Client: The target is a response regulator transcription factor from Eggerthellaceae: SRDRRGERDLEARVCLAAARYKLSPREQEVLAIWATGHTGAYIEKQLFISKNTVKTHLNHIYAKTKTANREELLELLEALDEQS
The starting antibody Fv is: VH: QVQLVQSGAEVKKPGSSVKVSCKASGGTFNKYAVGWVRQAPGQGLEWVGSVIPVYDVANYARKFQGRVTITADKSSNIAYMELTSLRFEDTAVYYCARAIRADEDRDGGLSRPILDVWGQGTTVTVSS VL: QSALTQPPSASGSPGQSVTISCTGTYNDVGSLLEYSWYQQHAGKVPKLMIFEDSKRPSGVPDRFSGSKSGNTASLTVSGLQAEDEADYYCSSNNIFRREGVFGGGTKLTVL

This is the structural model for those sequences.
């Protein structure tokens, strides 16, 4: 379940997704905040980028991860495992 | 050309506070992040924190969390760094710097300032 | 302790090339995505030399070049000149804490 997999740090899951789905540095920065549940407007202010730029990065994240919304993206992040 | 002019040297006792100012002349802090970096005698550069004046969004290095407050008055083009509960190891030159421009057409965020215009530095000496 | 490791010193003779490395710790790999490099002559303020891994600000000669491979960023100074003798710092940022970081610095000596 999600709870049992929640032992992994969200930061580590974001980094793993970025590597697996080949997110750009800017897409990683956006995902790092988006995955915590903050709004697009919050991201605009924290990263000092426009509303359009935030939307573009989110659309690229969704396309690369083949997800359609934040809930699907968070489920994807929770399901990621490091391989050893 | 923009220049950053910092307030003068300070000598402080342990346990006190210091507030360093940084004024932009020949330019503005609008649409820029402002970073603060210090350098203890004979040591390397150390990140303190930053502010985005237009939004009053500040970020602090974990080492300074709870002791530092970084603010800006965009109408006067002055940024401030206040460090409280001063210790002997806080003796350093404190630099302000303006980041390269962050605007809506720049592809990529500024999770950190990329510092291209530096102030002359303010020496803060903590001694008893 | 810095999340960015640089050698404390480097040296070269005039006309040679010198490369200074900057390695992120594996605990922070992935969170330190883009690197900048600063030059600081003794008694002077730092100067930005490279940003976004390999970009040069206007006025920085192209004999200064930056690159990144894996968790290691590199600053290469080619055609080494006496005025290149300075301290060099790499810098990056933890994207989750939005906390900047500097490497410990490398003193470049021109022989």
Where do they meet?

Consultant: On a mostly helical surface that includes the target's loop residues Phe48 and Ile49. VH CDR-H2 packs around Phe48, while VL CDR-L1 and CDR-L3 cover helical residues including Val14, Pro25 and Ala32. Numbering is sequential along each chain; binder residues carry VH or VL, and unlabelled residues are the target's. All structures here are modelled, so every binding effect is a prediction, not a measurement.

Client: Which way does predicted affinity shift with aspartate in place of VH Asn59 and tyrosine in place of VL Phe96?

Consultant: Sharply downward, by prediction, with no reliable pose. VL Phe96 lies against Glu11, Val14, Cys15 and Ala32, where an added hydroxyl may fit poorly. VH Asn59 only grazes Gln46, but either edit could be responsible.

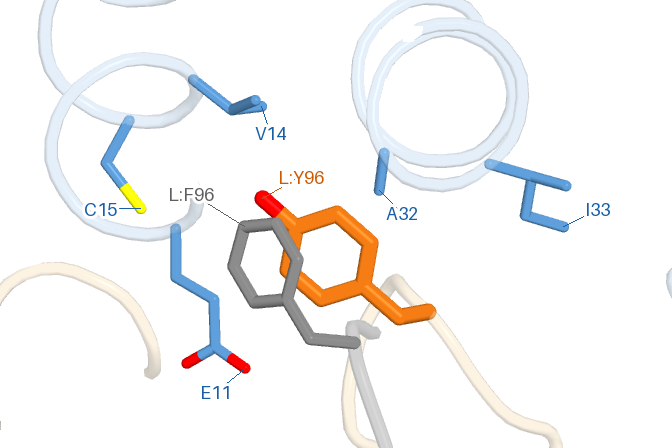
Tyrosine in place of VL Phe96, overlaid on the parent's pose near Val14, Cys15 and Ala32, with the old side chain gray, the new orange and target residues blue. Only one of the repeated predictions is pictured each time, with dashes for its possible hydrogen bonds; only those that persist from model to model count as bonds in the text.

Client: Is the effect of serine in place of VH Gly109 and histidine in place of VL Asn93 positive, negative or null?

Consultant: Positive, as predicted, so this variant becomes the parent, the design that further edits build on. In CDR-H3, glycine only brushes Leu47 and Ile49, whereas serine hydrogen-bonds to Glu29. VL His93 newly grazes Glu29 too. The hydrogen bond plausibly helps, though the edits come together.

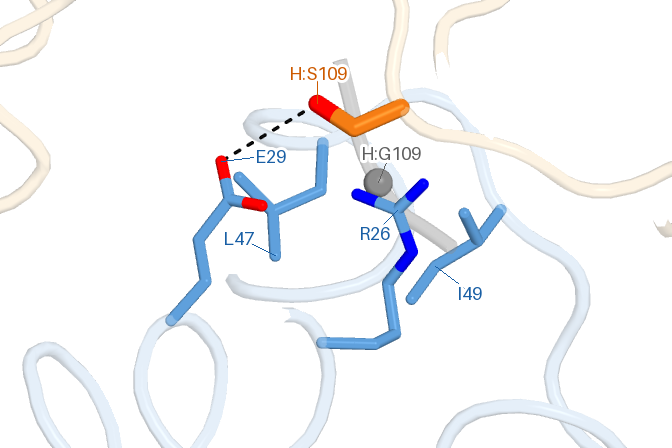
Serine in place of VH Gly109, near Glu29, Leu47 and Ile49.

Client: What do aspartate in place of VH Tyr55 and isoleucine in place of VH Leu110 do to binding?

Consultant: They greatly impair predicted binding. Aspartate still touches Lys45 but loses tyrosine's packing on Phe48, as a small charged group might. VH Ile52 also leaves Phe48, and VH position 110 loses its backbone hydrogen bond with Leu47.

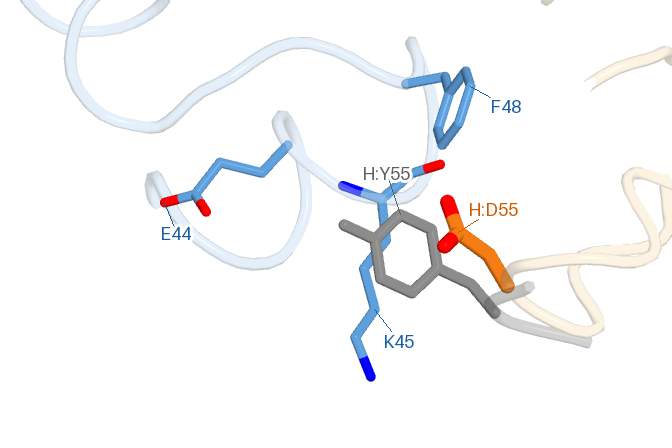
Aspartate in place of VH Tyr55, near Lys45 and Phe48.

Client: Are leucine in place of VH Ile52 and leucine in place of VH Ser109 likely to strengthen binding?

Consultant: No, they are predicted to weaken it greatly. VH Leu52 still packs on Phe48, but VH Leu109, lacking a hydroxyl, trades the Glu29 hydrogen bond for packing on Arg26.

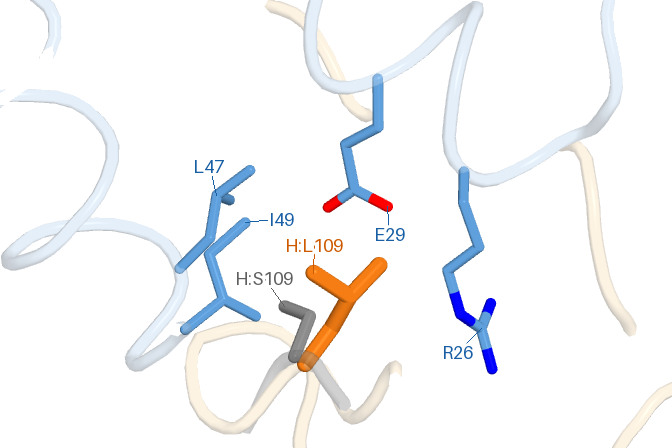
Leucine in place of VH Ser109, near Arg26 and Glu29.

Client: Does the binder hold on as well with isoleucine in place of VH Val54, leucine in place of VH Ser109 and tyrosine in place of VH Arg112?

Consultant: No, far less well in the model, with no dependable pose. The parent's VH Val54 packs on Phe48. The other edits remove serine's hydrogen bond and arginine's salt bridge to Glu29, perhaps leaving that carboxylate short of partners.

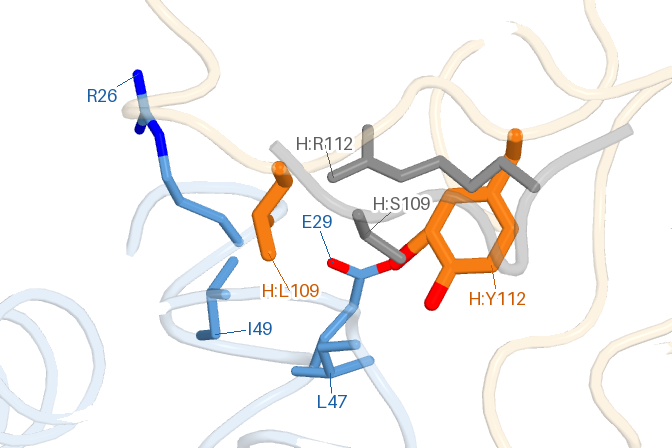
Leucine in place of VH Ser109 and tyrosine in place of VH Arg112, near Arg26 and Glu29.

Client: Is it a worse binder with asparagine in place of VH Asp107, alanine in place of VH Pro113 and leucine in place of VH Ile114?

Consultant: No, it is predicted to bind better and becomes the parent. Asparagine keeps aspartate's hydrogen bond to Thr53 but drops the one to Ser50. The other edited positions make no lasting contact, yet may reshape CDR-H3: VH Arg101 now packs on Phe48, and VH Arg112 exchanges its Glu29 salt bridge for a hydrogen bond to Gln46's backbone.

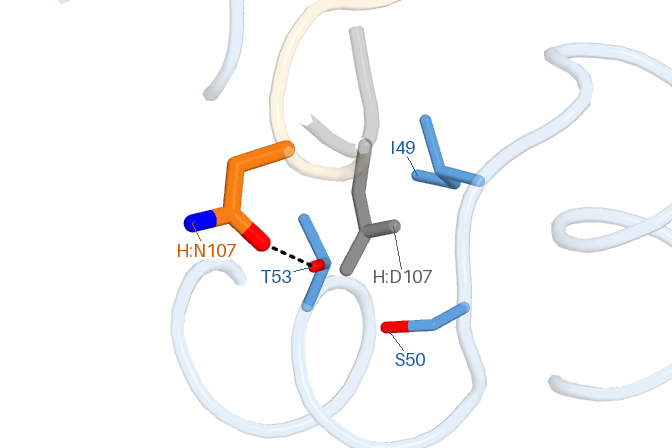
Asparagine in place of VH Asp107, near Ser50 and Thr53.

Client: Where does computed affinity go with isoleucine in place of VH Gly108, glycine in place of VH Ser109 and leucine in place of VL Phe96?

Consultant: It likely drops steeply. VL Leu96 retains only Glu11 from the ring's patch, VH Gly109 swaps the Glu29 bond for a backbone bond to Arg26, and VH Ile108 merely skims the target. CDR-L1 also loses contacts with Gln28 and Arg26.

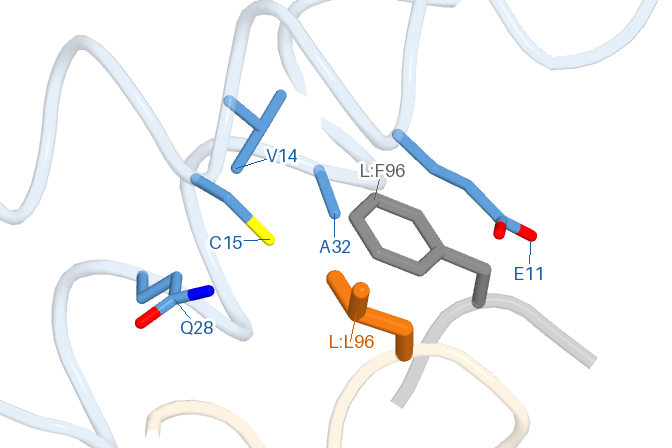
Leucine in place of VL Phe96, near Glu11, Val14, Cys15 and Ala32.

Client: What is the effect of isoleucine in place of VH Leu110 and aspartate in place of VL Glu52?

Consultant: Positive in the prediction, and this variant is the new parent. Like leucine, isoleucine packs on Phe48 and bonds backbone to backbone with Leu47. VL position 52, in CDR-L2, stays off the target. VH Val57 gains packing on Lys45 and VH Ser109 on Leu47, suggesting a snugger fit. Isoleucine's acceptability here points to VH Asp55 as the earlier problem.

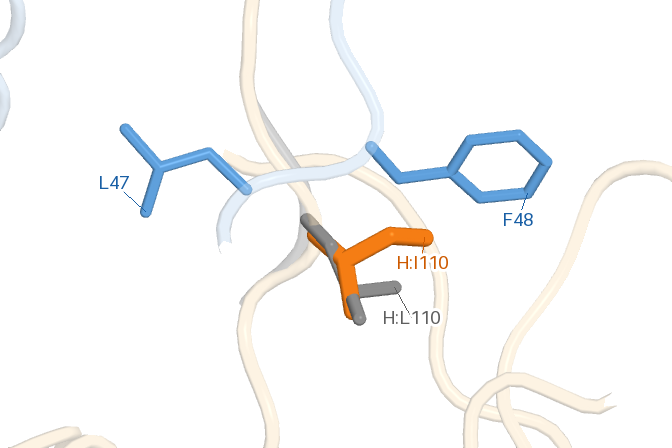
Isoleucine in place of VH Leu110, near Leu47 and Phe48.

Client: How do glycine in place of VH Ser109 and serine in place of VL Phe96 affect binding?

Consultant: They severely impair modelled binding, leaving the pose uncertain. Glycine has no hydroxyl for Glu29, and serine is probably too small and polar to cover Val14, Cys15 and Ala32.

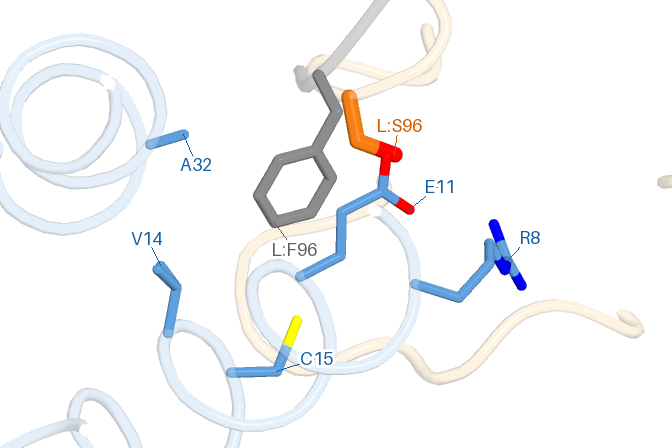
Serine in place of VL Phe96, overlaid on the parent's pose near Val14, Cys15 and Ala32.

Client: Is binding expected to strengthen with phenylalanine in place of VH Ile52, isoleucine in place of VL Leu33 and alanine in place of VL Glu34?

Consultant: No, it probably weakens considerably. The ring reaches beyond Phe48 to Gln46 and Leu47, but VH Ile110 loses its backbone bond to Leu47, possibly through crowding. VL Ile33 trades Gln28 for Glu29, and alanine forfeits the Arg26 salt bridge.

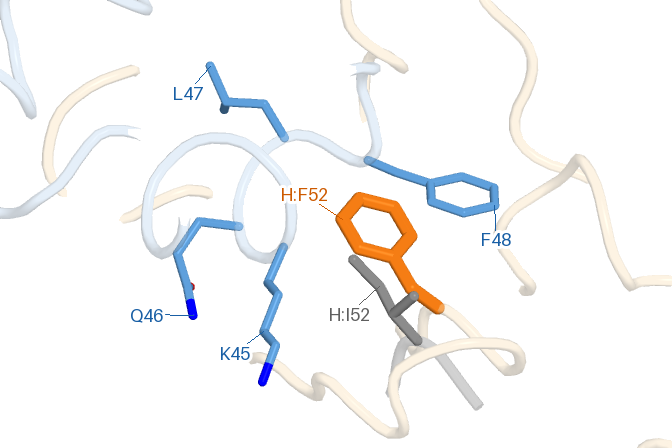
Phenylalanine in place of VH Ile52, near Gln46, Leu47 and Phe48.

Client: Does it grip as well with isoleucine in place of VH Tyr55 and alanine in place of VH Val57?

Consultant: No, the predicted grip is much weaker, with no settled pose. Both parent residues pack on Lys45, and tyrosine also on Phe48. Smaller side chains, even hydrophobic ones, may not reach them.

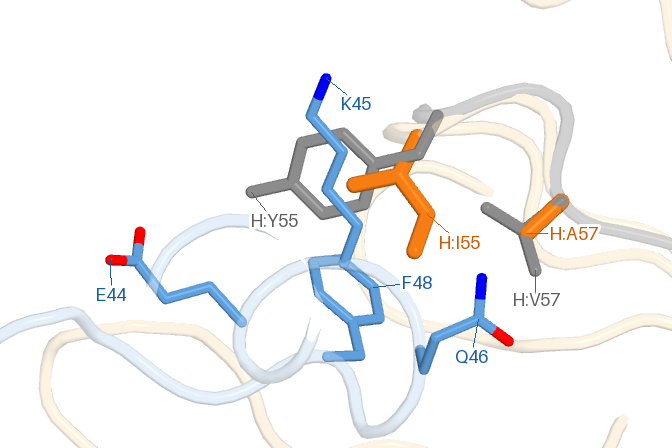
Isoleucine in place of VH Tyr55 and alanine in place of VH Val57, overlaid on the parent's pose near Lys45 and Phe48.

Client: Is it worse than the parent with glycine in place of VH Ser109 and leucine in place of VH Ile110?

Consultant: Yes, it is expected to bind worse. These reversions keep the backbone bond to Leu47 but lose serine's Glu29 bond and isoleucine's Phe48 packing. A new hydrogen bond from VL His93 to Glu29 apparently cannot compensate.

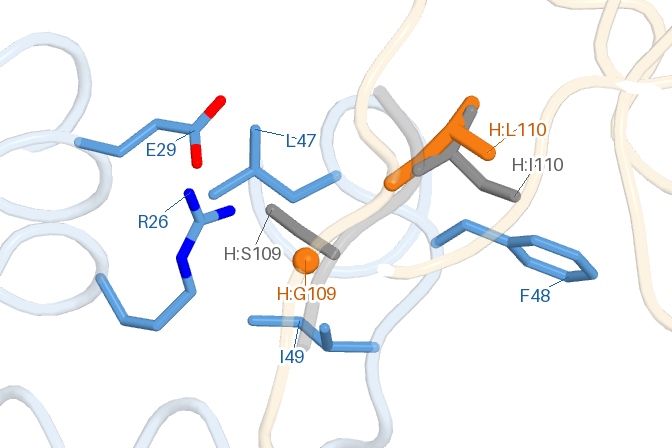
Glycine in place of VH Ser109 and leucine in place of VH Ile110, near Glu29, Leu47 and Phe48.

Client: Which way does modelled affinity move with histidine in place of VH Tyr32, leucine in place of VL His93 and leucine in place of VL Phe96?

Consultant: Far downward, by prediction, without a trustworthy pose. VH Tyr32 and VL His93 only brush Phe48 and Glu29 respectively, so losing the well-packed VL Phe96 ring is the likeliest cause.

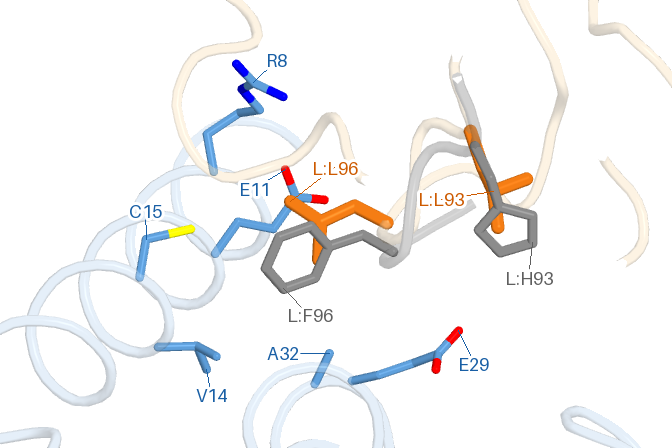
Leucine in place of VL Phe96 and of VL His93, overlaid on the parent's pose near Val14, Cys15, Glu29 and Ala32.

Client: Are leucine in place of VH Ala102 and arginine in place of VL Glu34 positive, negative or null?

Consultant: Strongly negative in the model. The charge reversal replaces a salt bridge to Arg26 with one to Glu29, perhaps at the cost of repulsion from Arg26. VH Leu102 loses alanine's faint touch on Arg26.

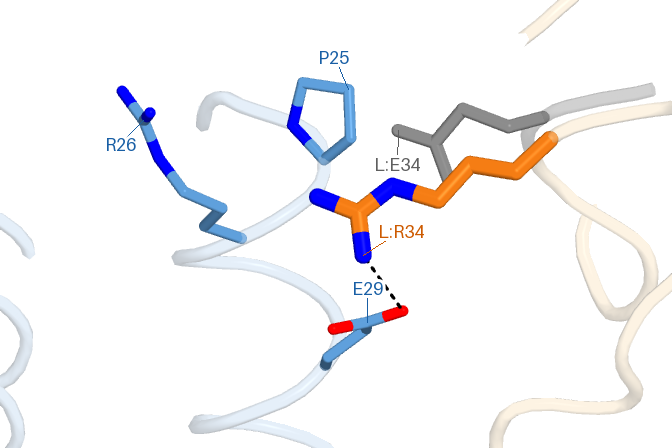
Arginine in place of VL Glu34, near Arg26 and Glu29.

Client: What happens to binding with aspartate in place of VH Val57, threonine in place of VH Ser109 and lysine in place of VH Arg112?

Consultant: Predicted binding suffers badly, and no clear pose emerges. Aspartate removes the nonpolar surface against Lys45, threonine's methyl may crowd Leu47 or Glu29, and lysine may miss Gln46's backbone. The causes cannot be separated.

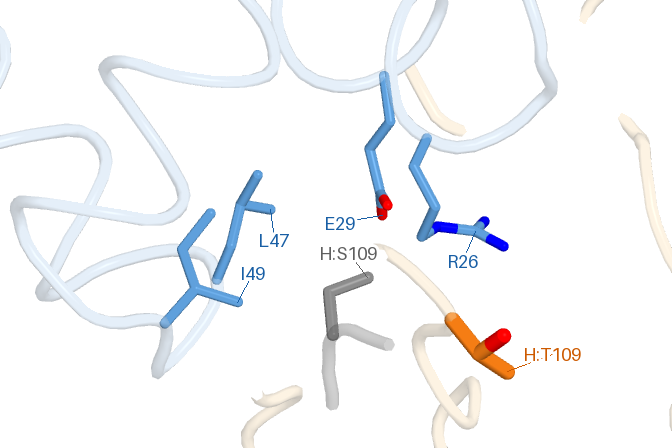
Threonine in place of VH Ser109, overlaid on the parent's pose near Glu29 and Leu47.

Client: Are glutamate in place of VH Ser109 and valine in place of VL Gly30 predicted to strengthen binding?

Consultant: No, they are expected to weaken it greatly. Glutamate forms a salt bridge with Arg26 but abandons Glu29, which may repel it. Valine packs on Cys15 but loses glycine's backbone bond to Gln28, and VL Arg98 loses its bond to Tyr42.

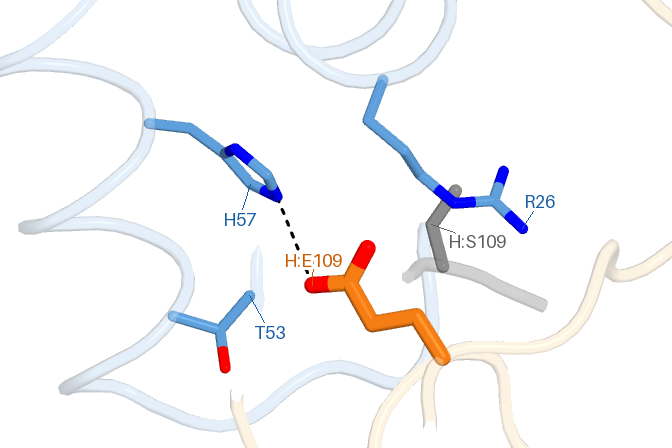
Glutamate in place of VH Ser109, with the parent overlaid on the variant's pose near Arg26, Thr53 and His57.

Client: Does it hold on as well with proline in place of VH Arg106 and isoleucine in place of VL Val29?

Consultant: Yes, about as well by prediction, so the parent stays. Proline gives up only a glancing contact with Arg26, and isoleucine, like valine, just skims Cys15. Both positions seem peripheral.

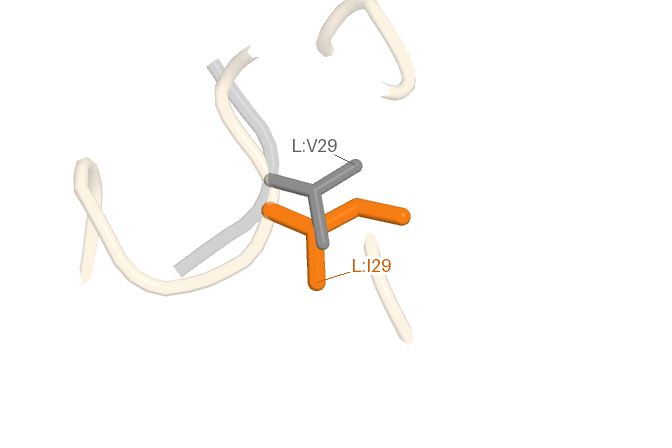
Isoleucine in place of VL Val29, with no target residue close enough to draw.

Client: Which design is best overall?

Consultant: The current parent, predicted to bind far better than the start, with a confidently modelled interface. It carries VH Asn107, Ser109, Ile110, Ala113 and Leu114, plus VL Asp52 and His93: VH: QVQLVQSGAEVKKPGSSVKVSCKASGGTFNKYAVGWVRQAPGQGLEWVGSVIPVYDVANYARKFQGRVTITADKSSNIAYMELTSLRFEDTAVYYCARAIRADEDRNGSISRALLDVWGQGTTVTVSS VL: QSALTQPPSASGSPGQSVTISCTGTYNDVGSLLEYSWYQQHAGKVPKLMIFDDSKRPSGVPDRFSGSKSGNTASLTVSGLQAEDEADYYCSSHNIFRREGVFGGGTKLTVL

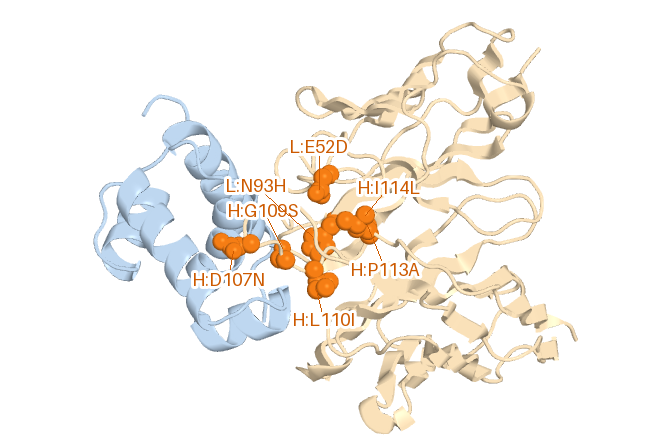
The whole final complex, target pale blue and binder pale orange, with side chains that differ from the start as orange spheres.

Client: What does this target want from a binder?

Consultant: Every variant combines edits, so single-position preferences are inferences. The predictions favor hydrophobic packing around Phe48 from VH Ile52, Val54, Tyr55 and Ile110, with VH Val57 against Lys45. On the helices, they favor nonpolar VL Leu33 and Ile95, and phenylalanine at VL position 96 over Val14, Cys15 and Ala32.

The favored polar partners are small VH Ser109 for Glu29, acidic VL Glu34 and VH Asp103 for Arg26, and VL Arg98 for Tyr42 and Gln46. Backbone bonds from VH Ile110 to Leu47 and VL Gly30 to Gln28 are worth preserving.

The predictions discourage replacing VH Ser109, VH Tyr55 or VL Phe96, removing the charge of VL Glu34, or adding bulk at VH Ile52. A new salt bridge or wider packing does not appear to repay the loss of these contacts.